# Nanobody recognition of the RNA-binding protein Hfq

The target is Hfq from an unclassified *Hydrogenobaculum*: MTENLQDKILEDAKEKGIEVVIYLTRGNRIVGKVLDQDKYTVLLKSESGTNLIYKHAISTVVIEEASEN

The starting nanobody, numbered sequentially along its chain, is: DVQLVESGGGSVQAGGSLRLSCAASGRTSGIIIVAWFRQAPGKEREFVVAIDWKDGTPSYADSVKGRFTISVDNAKDTVYLQMNSLKPEDTAVYYCAAVVADMERNKLLLYWGLGTQVTVSS

Predicted complex (target, then binder):
């Protein structure tokens, strides 16, 4: 099974315990740590609680450009 | 911080080959993905190919599939892009980019190299 880039990024973020910023297709912004994921969903712990997010509802996983390239 | 240095660019005739290198240095343990982008004059930068830093699984843009091959040498922290059957439309500045999980800054970061010119003439 071919993994996609989104899944690779989310899995490594989970392993390293870093925050991710996610925009949903409706434009909602959610910030939190990846607790787990499966083929269709991501479980994200934010300040407001734990969210189960369906991957097809994600429009953007934010990757910030490094300031001193 | 991560630094990326591209090399291997140059001029070739259509049908020719070039091999690009992207050498990573600094805090390379956080690298997740290395990708090549290219930008032709007057056009927007476009995705070419990405490779998973750890397991070497590639993802190619349709326009280069079958002609380009990406690989990673983890011992040298270097990614290679073998470009075969080159066409004039492949002419561009090729940029290496790395997606990094930065534990100190607690975020995903994108680092860019300075680019290497590839020119394909008929």
């Amino acid at each position: 099974m071919t993994e996609n880039l989104q899944d690779k990024i989310l899995e490594d973020a989970k392993e390293k315990g870093i925050e991710v910023v996610i925009y949903l297709t409706r434009g909602n912004r959610i910030v939190g740590k990846v607790l787990d994921q499966d083929k269709y969903t991501v479980l994200l712990k934010s300040e407001s609680g734990t969210n189960l997010i369906y991957k097809h509802a994600i429009s953007t996983v934010v990757i910030e450009e490094a300031s001193e390239n | 911080d991560v630094q990326l240095v591209e090399s291997g660019g140059g001029s070739v005739q259509a049908g020719g080959s070039l091999r690009l290198s992207c050498a990573a240095s600094g805090r390379t343990s956080g690298i997740i993905i290395v990708a090549w982008f290219r930008q032709a004059p007057g056009k927007e930068r476009e995705f070419v190919v990405a490779i998973d830093w750890k397991d070497g699984t590639p993802s190619y843009a349709d326009s280069v599939k079958g002609r380009f091959t990406i690989s990673v040498d983890n011992a040298k922290d270097t990614v290679y892009l073998q470009m075969n059957s080159l066409k004039p439309e492949d002419t561009a500045v090729y940029y290496c980019a790395a997606v990094v999980a930065d534990m100190e800054r607690n975020k995903l970061l994108l680092y860019w190299g300075l680019g290497t010119q590839v020119t394909v003439s008929s």

All structures and effects are computed rather than measured, with each outcome drawn from a comparison of predicted interfaces.

## D55W

Scoring D55W suggests poorer binding to the target. In the binder's CDR2, D55 forms a salt bridge with K8 on the target's helix, whereas tryptophan only grazes that lysine. A bulky neutral ring seems a poor substitute for the short acid. The starting design remains the incumbent.

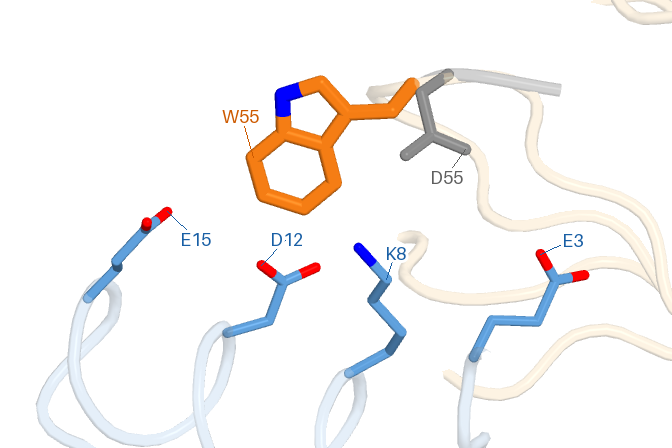
D55W is shown with the old side chain in gray, the new one in orange and target residues E3, K8, D12 and E15 in blue. Here and below, any dashes link polar atoms that lie close in one sampled model; the text goes by what most predictions agree on, which may be fewer bonds.

## N106R

Computed binding for N106R is much weaker. N106, in CDR3, rests against target E19 and hydrogen-bonds to its backbone. The arginine candidate cannot be placed reliably, so its contacts are unknown, but asparagine's short amide may be what fits here. The incumbent stays.

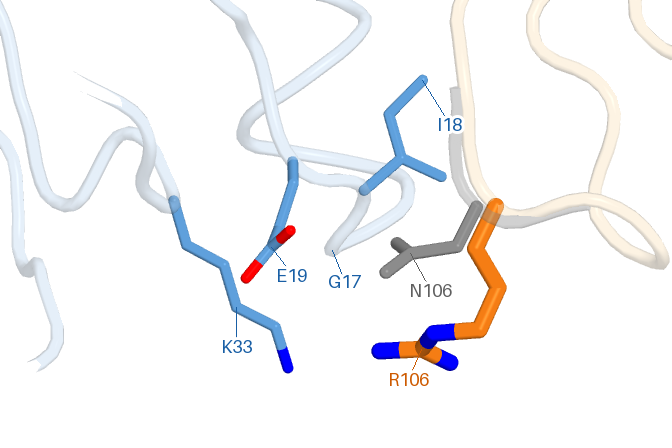
N106R is shown with target G17, I18, E19 and K33.

## N106K/L108V/L110W

Evaluated together, N106K/L108V/L110W are predicted to hurt binding greatly and are dropped. Besides N106, they alter two well-connected CDR3 residues. L108 nestles against target I9, I18 and I63 and pairs its backbone with target E64, while L110 makes backbone hydrogen bonds to target E64 and A66. No dependable pose emerges, and the loss cannot be apportioned.

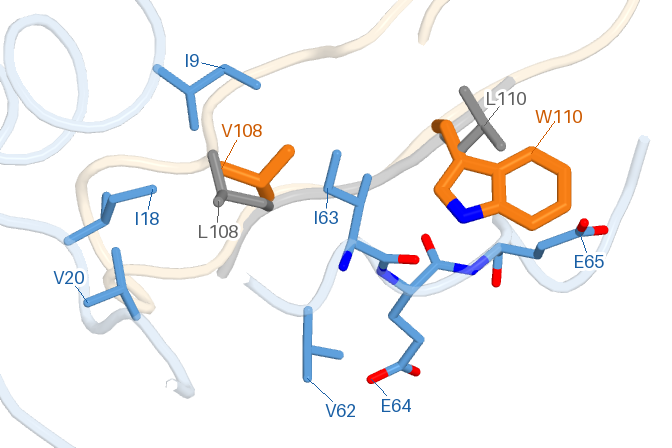
L108V and L110W are overlaid on the earlier pose, near target I9, I18, I63, E64 and E65.

## V99T/N106Q

Our model suggests that V99T/N106Q severely hinders recognition, so the incumbent stands. In CDR3, V99 touches target I9 and I63. Threonine would bring a hydroxyl to that nonpolar patch, and glutamine lengthens the amide that bonded to target E19. Either could be costly, but the candidate's placement is too uncertain to tell.

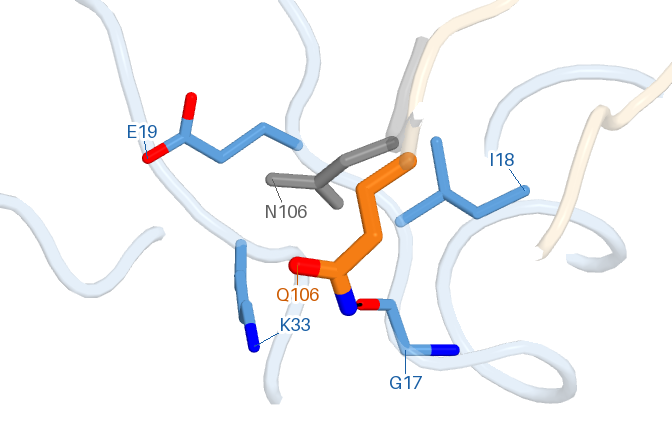
N106Q appears beside target G17, I18, E19 and K33.

## N106Y/L108I

Scoring N106Y/L108I suggests far poorer binding, and neither replacement is kept. Tyrosine puts a ring where the small amide met target E19. Isoleucine remains hydrophobic but branches nearer the backbone, which might disturb the fit against target I9, I18 and I63. Without a trustworthy pose, both explanations are conjecture.

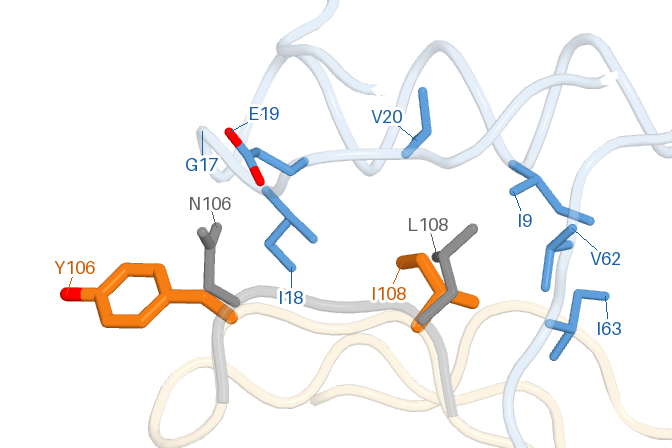
N106Y and L108I are drawn near target I9, I18, E19 and I63.

## M103Q/L110R

The computation gives tighter binding for M103Q/L110R, which becomes the incumbent. Both positions lie in CDR3. M103 simply leans on target K16, whereas Q103 also hydrogen-bonds to that residue's backbone and reaches target I18. R110 preserves the backbone bonds to target E64 and A66 and turns plain contact with target E65 into a salt bridge. Binder K107 also gains packing against target E64.

Each replacement offers a polar partner to a polar group, a plausible source of the gain, though neither is tested alone.

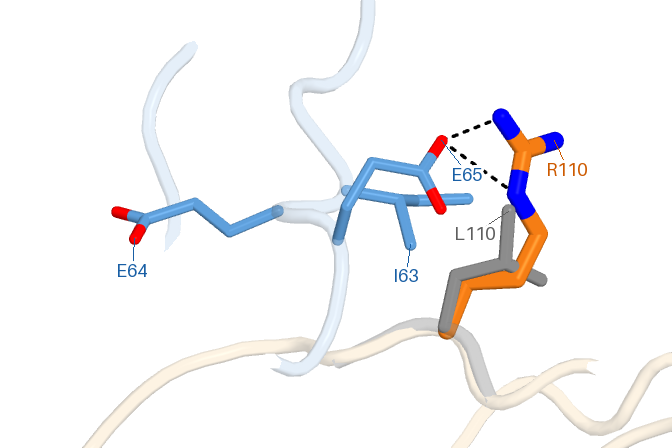
L110R is shown with target I63, E64 and E65.

## N106K/K107R/R110L

On evaluation, N106K/K107R/R110L is predicted to hurt binding badly and is set aside. It removes the amide facing target E19, alters the lysine paired with target E64 and gives up the charge that complements target E65. The resulting pose is unreliable, leaving each replacement's share unclear.

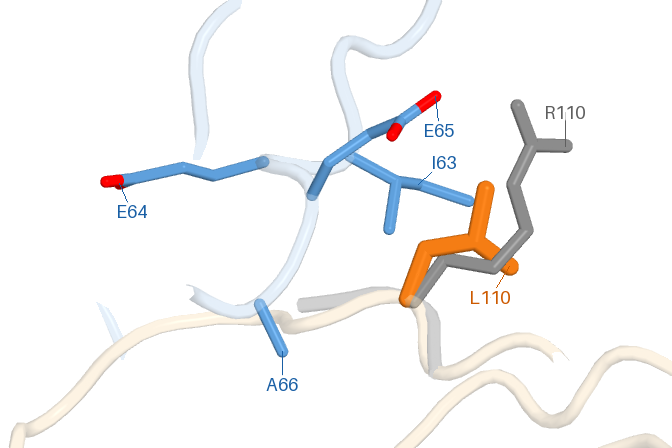
R110L appears beside target I63, E64, E65 and A66.

## I33L/D52V/T57V

Our model suggests that I33L/D52V/T57V enhances recognition, and all three replacements carry forward. In CDR1, L33 touches target L5 and I9 as isoleucine did. In CDR2, V52 stays against target K8 without aspartate's salt bridge, and position 57 goes from brushing that lysine to having no consistent contact. Nonpolar packing along the helix may outweigh the lost charge pair, but the contacts do not establish the cause.

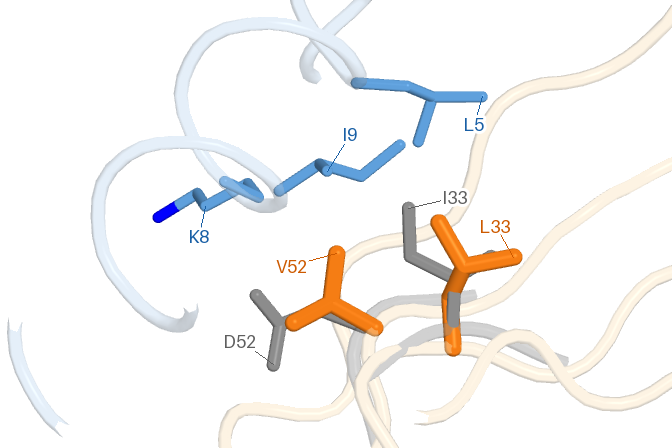
I33L and D52V are drawn with target L5, K8 and I9.

## G30Y/N106L/L109T

Scoring G30Y/N106L/L109T suggests much poorer binding, leaving the incumbent in place. G30 in CDR1 only skims target D12 and K16, while L109 in CDR3 lies against target E64 and A66. Leucine at 106 approximates asparagine's size but lacks its hydrogen-bonding amide. That loss may contribute, although three simultaneous changes and an unresolved pose prevent attribution.

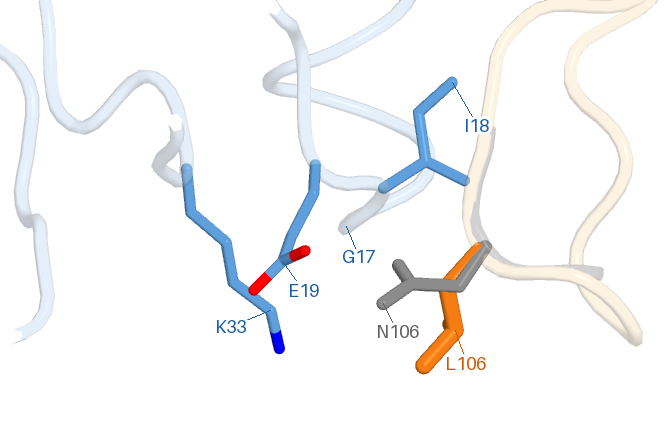
N106L is shown near target G17, I18, E19 and K33.

## V52I

Computed binding for V52I is essentially unaltered, and valine is retained. Both side chains rest on target K8, so the extra carbon apparently finds little more to contact from this CDR2 position.

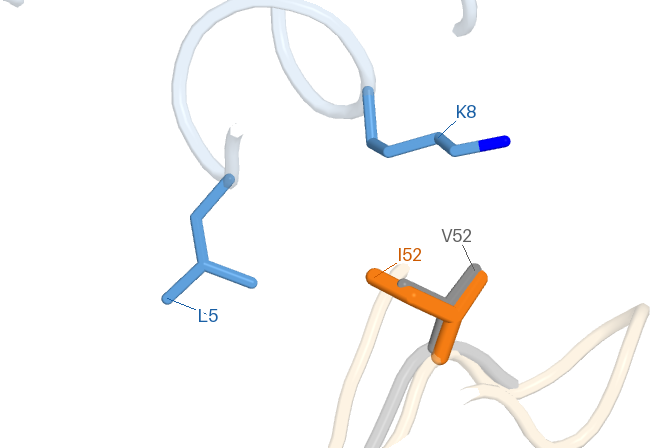
V52I appears with target L5 and K8.

## P58T

When evaluated, P58T is predicted to help binding, and it joins the incumbent. This CDR2 proline hardly reaches target T2, and threonine makes no persistent target contact, so the contacts do not explain the gain. Releasing proline's backbone constraint might let the loop settle more favorably.

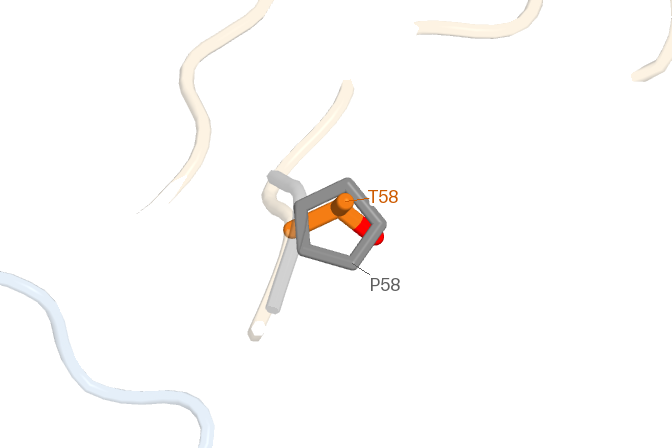
P58T is shown with no target residue close enough to draw.

## D55E

Our model suggests that D55E hinders recognition, so aspartate stays. Glutamate keeps the salt bridge to target K8 and even adds packing against it, leaving no lost contact to blame. Taken with D55W, this hints that both charge and length matter, perhaps because a longer side chain costs more to hold in position.

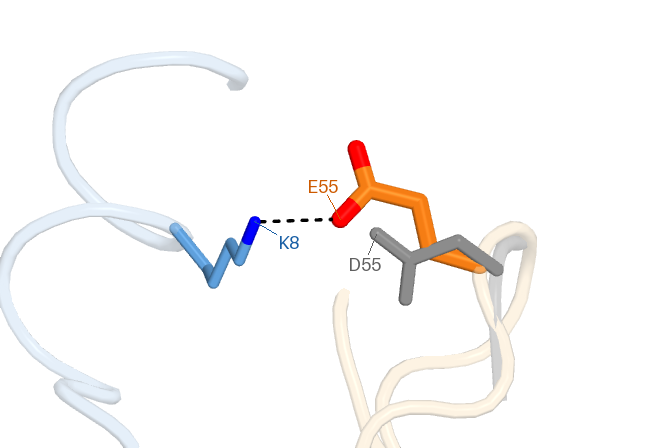
D55E is drawn beside target K8.

## D55A/L109Q

Scoring D55A/L109Q suggests far poorer binding, and the pair is discarded. Alanine cannot form the CDR2 salt bridge to target K8, and glutamine replaces the CDR3 leucine lying against target E64. The model finds no convincing arrangement. Earlier replacements of D55 make its loss a suspect, but L109Q may also contribute.

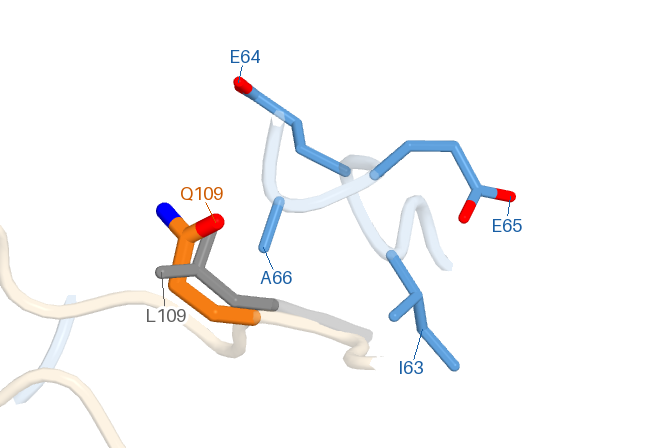
L109Q is overlaid on the earlier pose, with target I63, E64, E65 and A66.

## N106K

The computation gives weaker binding for N106K alone, and the incumbent holds. Lysine loses the hydrogen bond to the backbone of target E19 and makes only glancing contact with target I18 and E19. Binder Q103 also loses its packing on target I18, suggesting that asparagine helps position the surrounding loop.

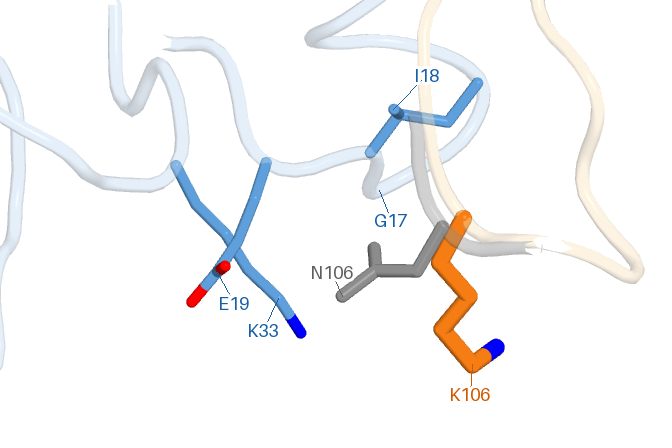
N106K appears among target G17, I18, E19 and K33.

## S59D

On evaluation, S59D is predicted neither to help nor to hurt binding appreciably, and it is not adopted. Serine and aspartate at this CDR2 position both touch target L5, whose nonpolar side chain offers the added charge no partner.

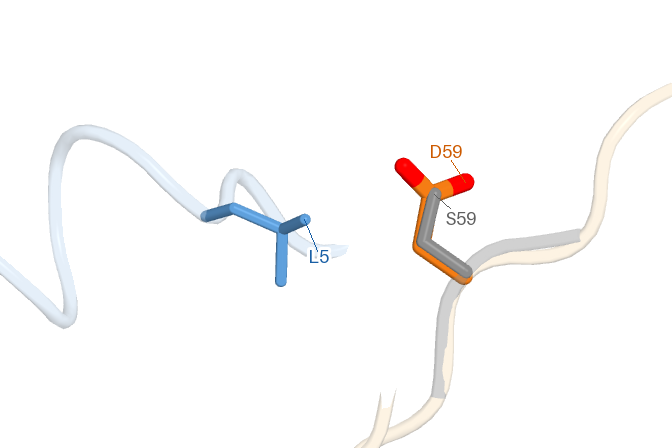
S59D is shown beside target L5.

## K54R/Y111W

Our model suggests that K54R/Y111W leaves recognition about the same, so the incumbent is unchanged. In CDR2, R54 keeps lysine's salt bridges to target D12 and E15 but approaches the positive target K16. In CDR3, W111 rests on target A66 as tyrosine did, while binder framework residue W112 gains a backbone hydrogen bond to target S67. Small gains and penalties may cancel.

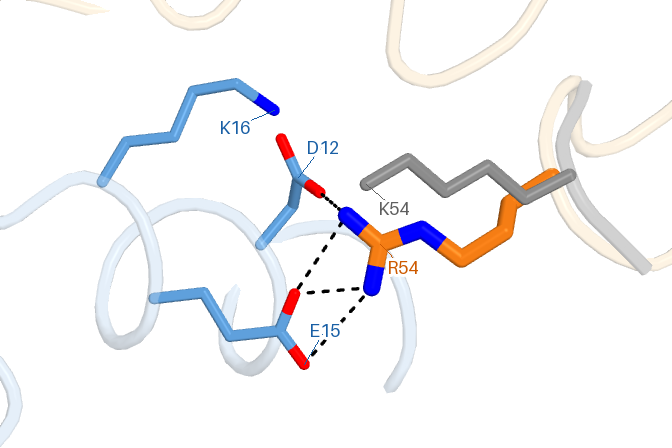
K54R is drawn with target D12, E15 and K16.

## N106K/K107R

Scoring N106K/K107R suggests much poorer binding, and neither replacement carries forward. K106 bonds backbone to backbone with target E19 but sits near the like charge of target K33. R107 forms salt bridges with target E19 as well as E64, yet binder Q103 again loses contact with target I18. The predicted loss exceeds that for N106K alone, implying that arginine adds a cost in this setting despite its extra salt bridge.

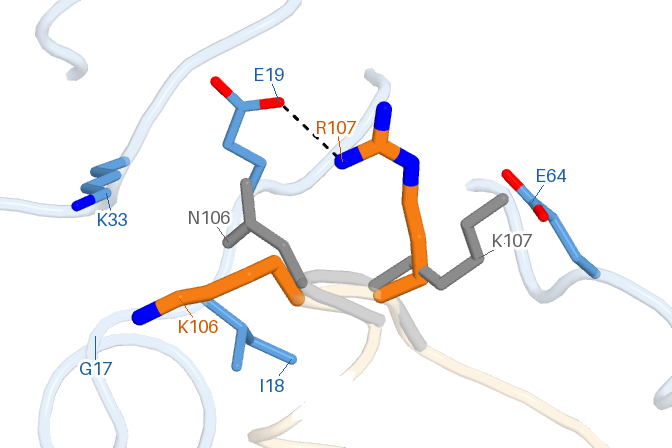
N106K and K107R appear with target I18, E19, K33 and E64.

## K107F

Computed binding for K107F is far weaker, so lysine is kept. In CDR3, K107 lies along target E64 and forms a salt bridge with it. Phenylalanine loses both interactions and scarcely meets target I18 and E19. A slender, positive side chain appears to suit this acidic neighborhood much better than an aromatic ring.

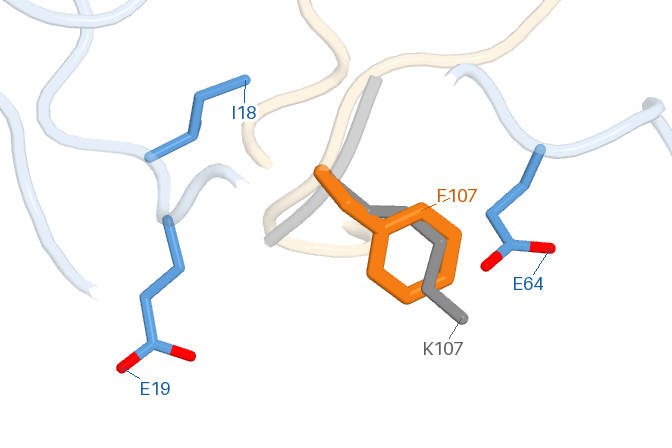
K107F is shown with target I18, E19 and E64.

## The resulting design

The best design overall carries I33L/D52V/T57V/P58T/M103Q/L110R. It has a confidently modelled interface and is predicted to bind far better than the starting nanobody.

Its sequence is: DVQLVESGGGSVQAGGSLRLSCAASGRTSGIILVAWFRQAPGKEREFVVAIVWKDGVTSYADSVKGRFTISVDNAKDTVYLQMNSLKPEDTAVYYCAAVVADQERNKLLRYWGLGTQVTVSS

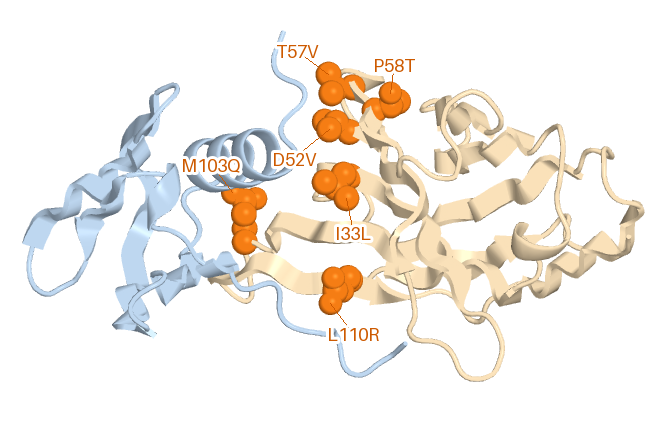
The whole complex shows the target in pale blue and the binder in pale orange, with side chains that differ from the start as orange spheres.

## What the predictions favor

The predictions favor a hydrophobic center bordered by closely matched polar groups. Binder I32, L33, A50, V99 and L108 cover the patch formed by target L5, I9, I18 and I63. Along the target's helix, binder position 52 accepts valine or isoleucine, a short acid at 55 pairs with target K8, and a positive residue at 54 meets target D12 and E15.

CDR3 engages the target's loops. Binder positions 108 and 110 supply backbone hydrogen bonds, asparagine at 106 reads the backbone of target E19, and lysine at 107 complements target E64. Glutamine at 103 and arginine at 110 are favored as a pair. Outside the direct contacts, threonine is preferred to proline at binder position 58.

The predictions argue most consistently against replacing binder N106 or D55, since every candidate that does so fares worse, and they strongly disfavor phenylalanine at 107. Salt bridges alone are a poor guide: predicted binding can rise when one is lost and fall when one is gained, so a side chain's length and shape need to suit the site along with its charge.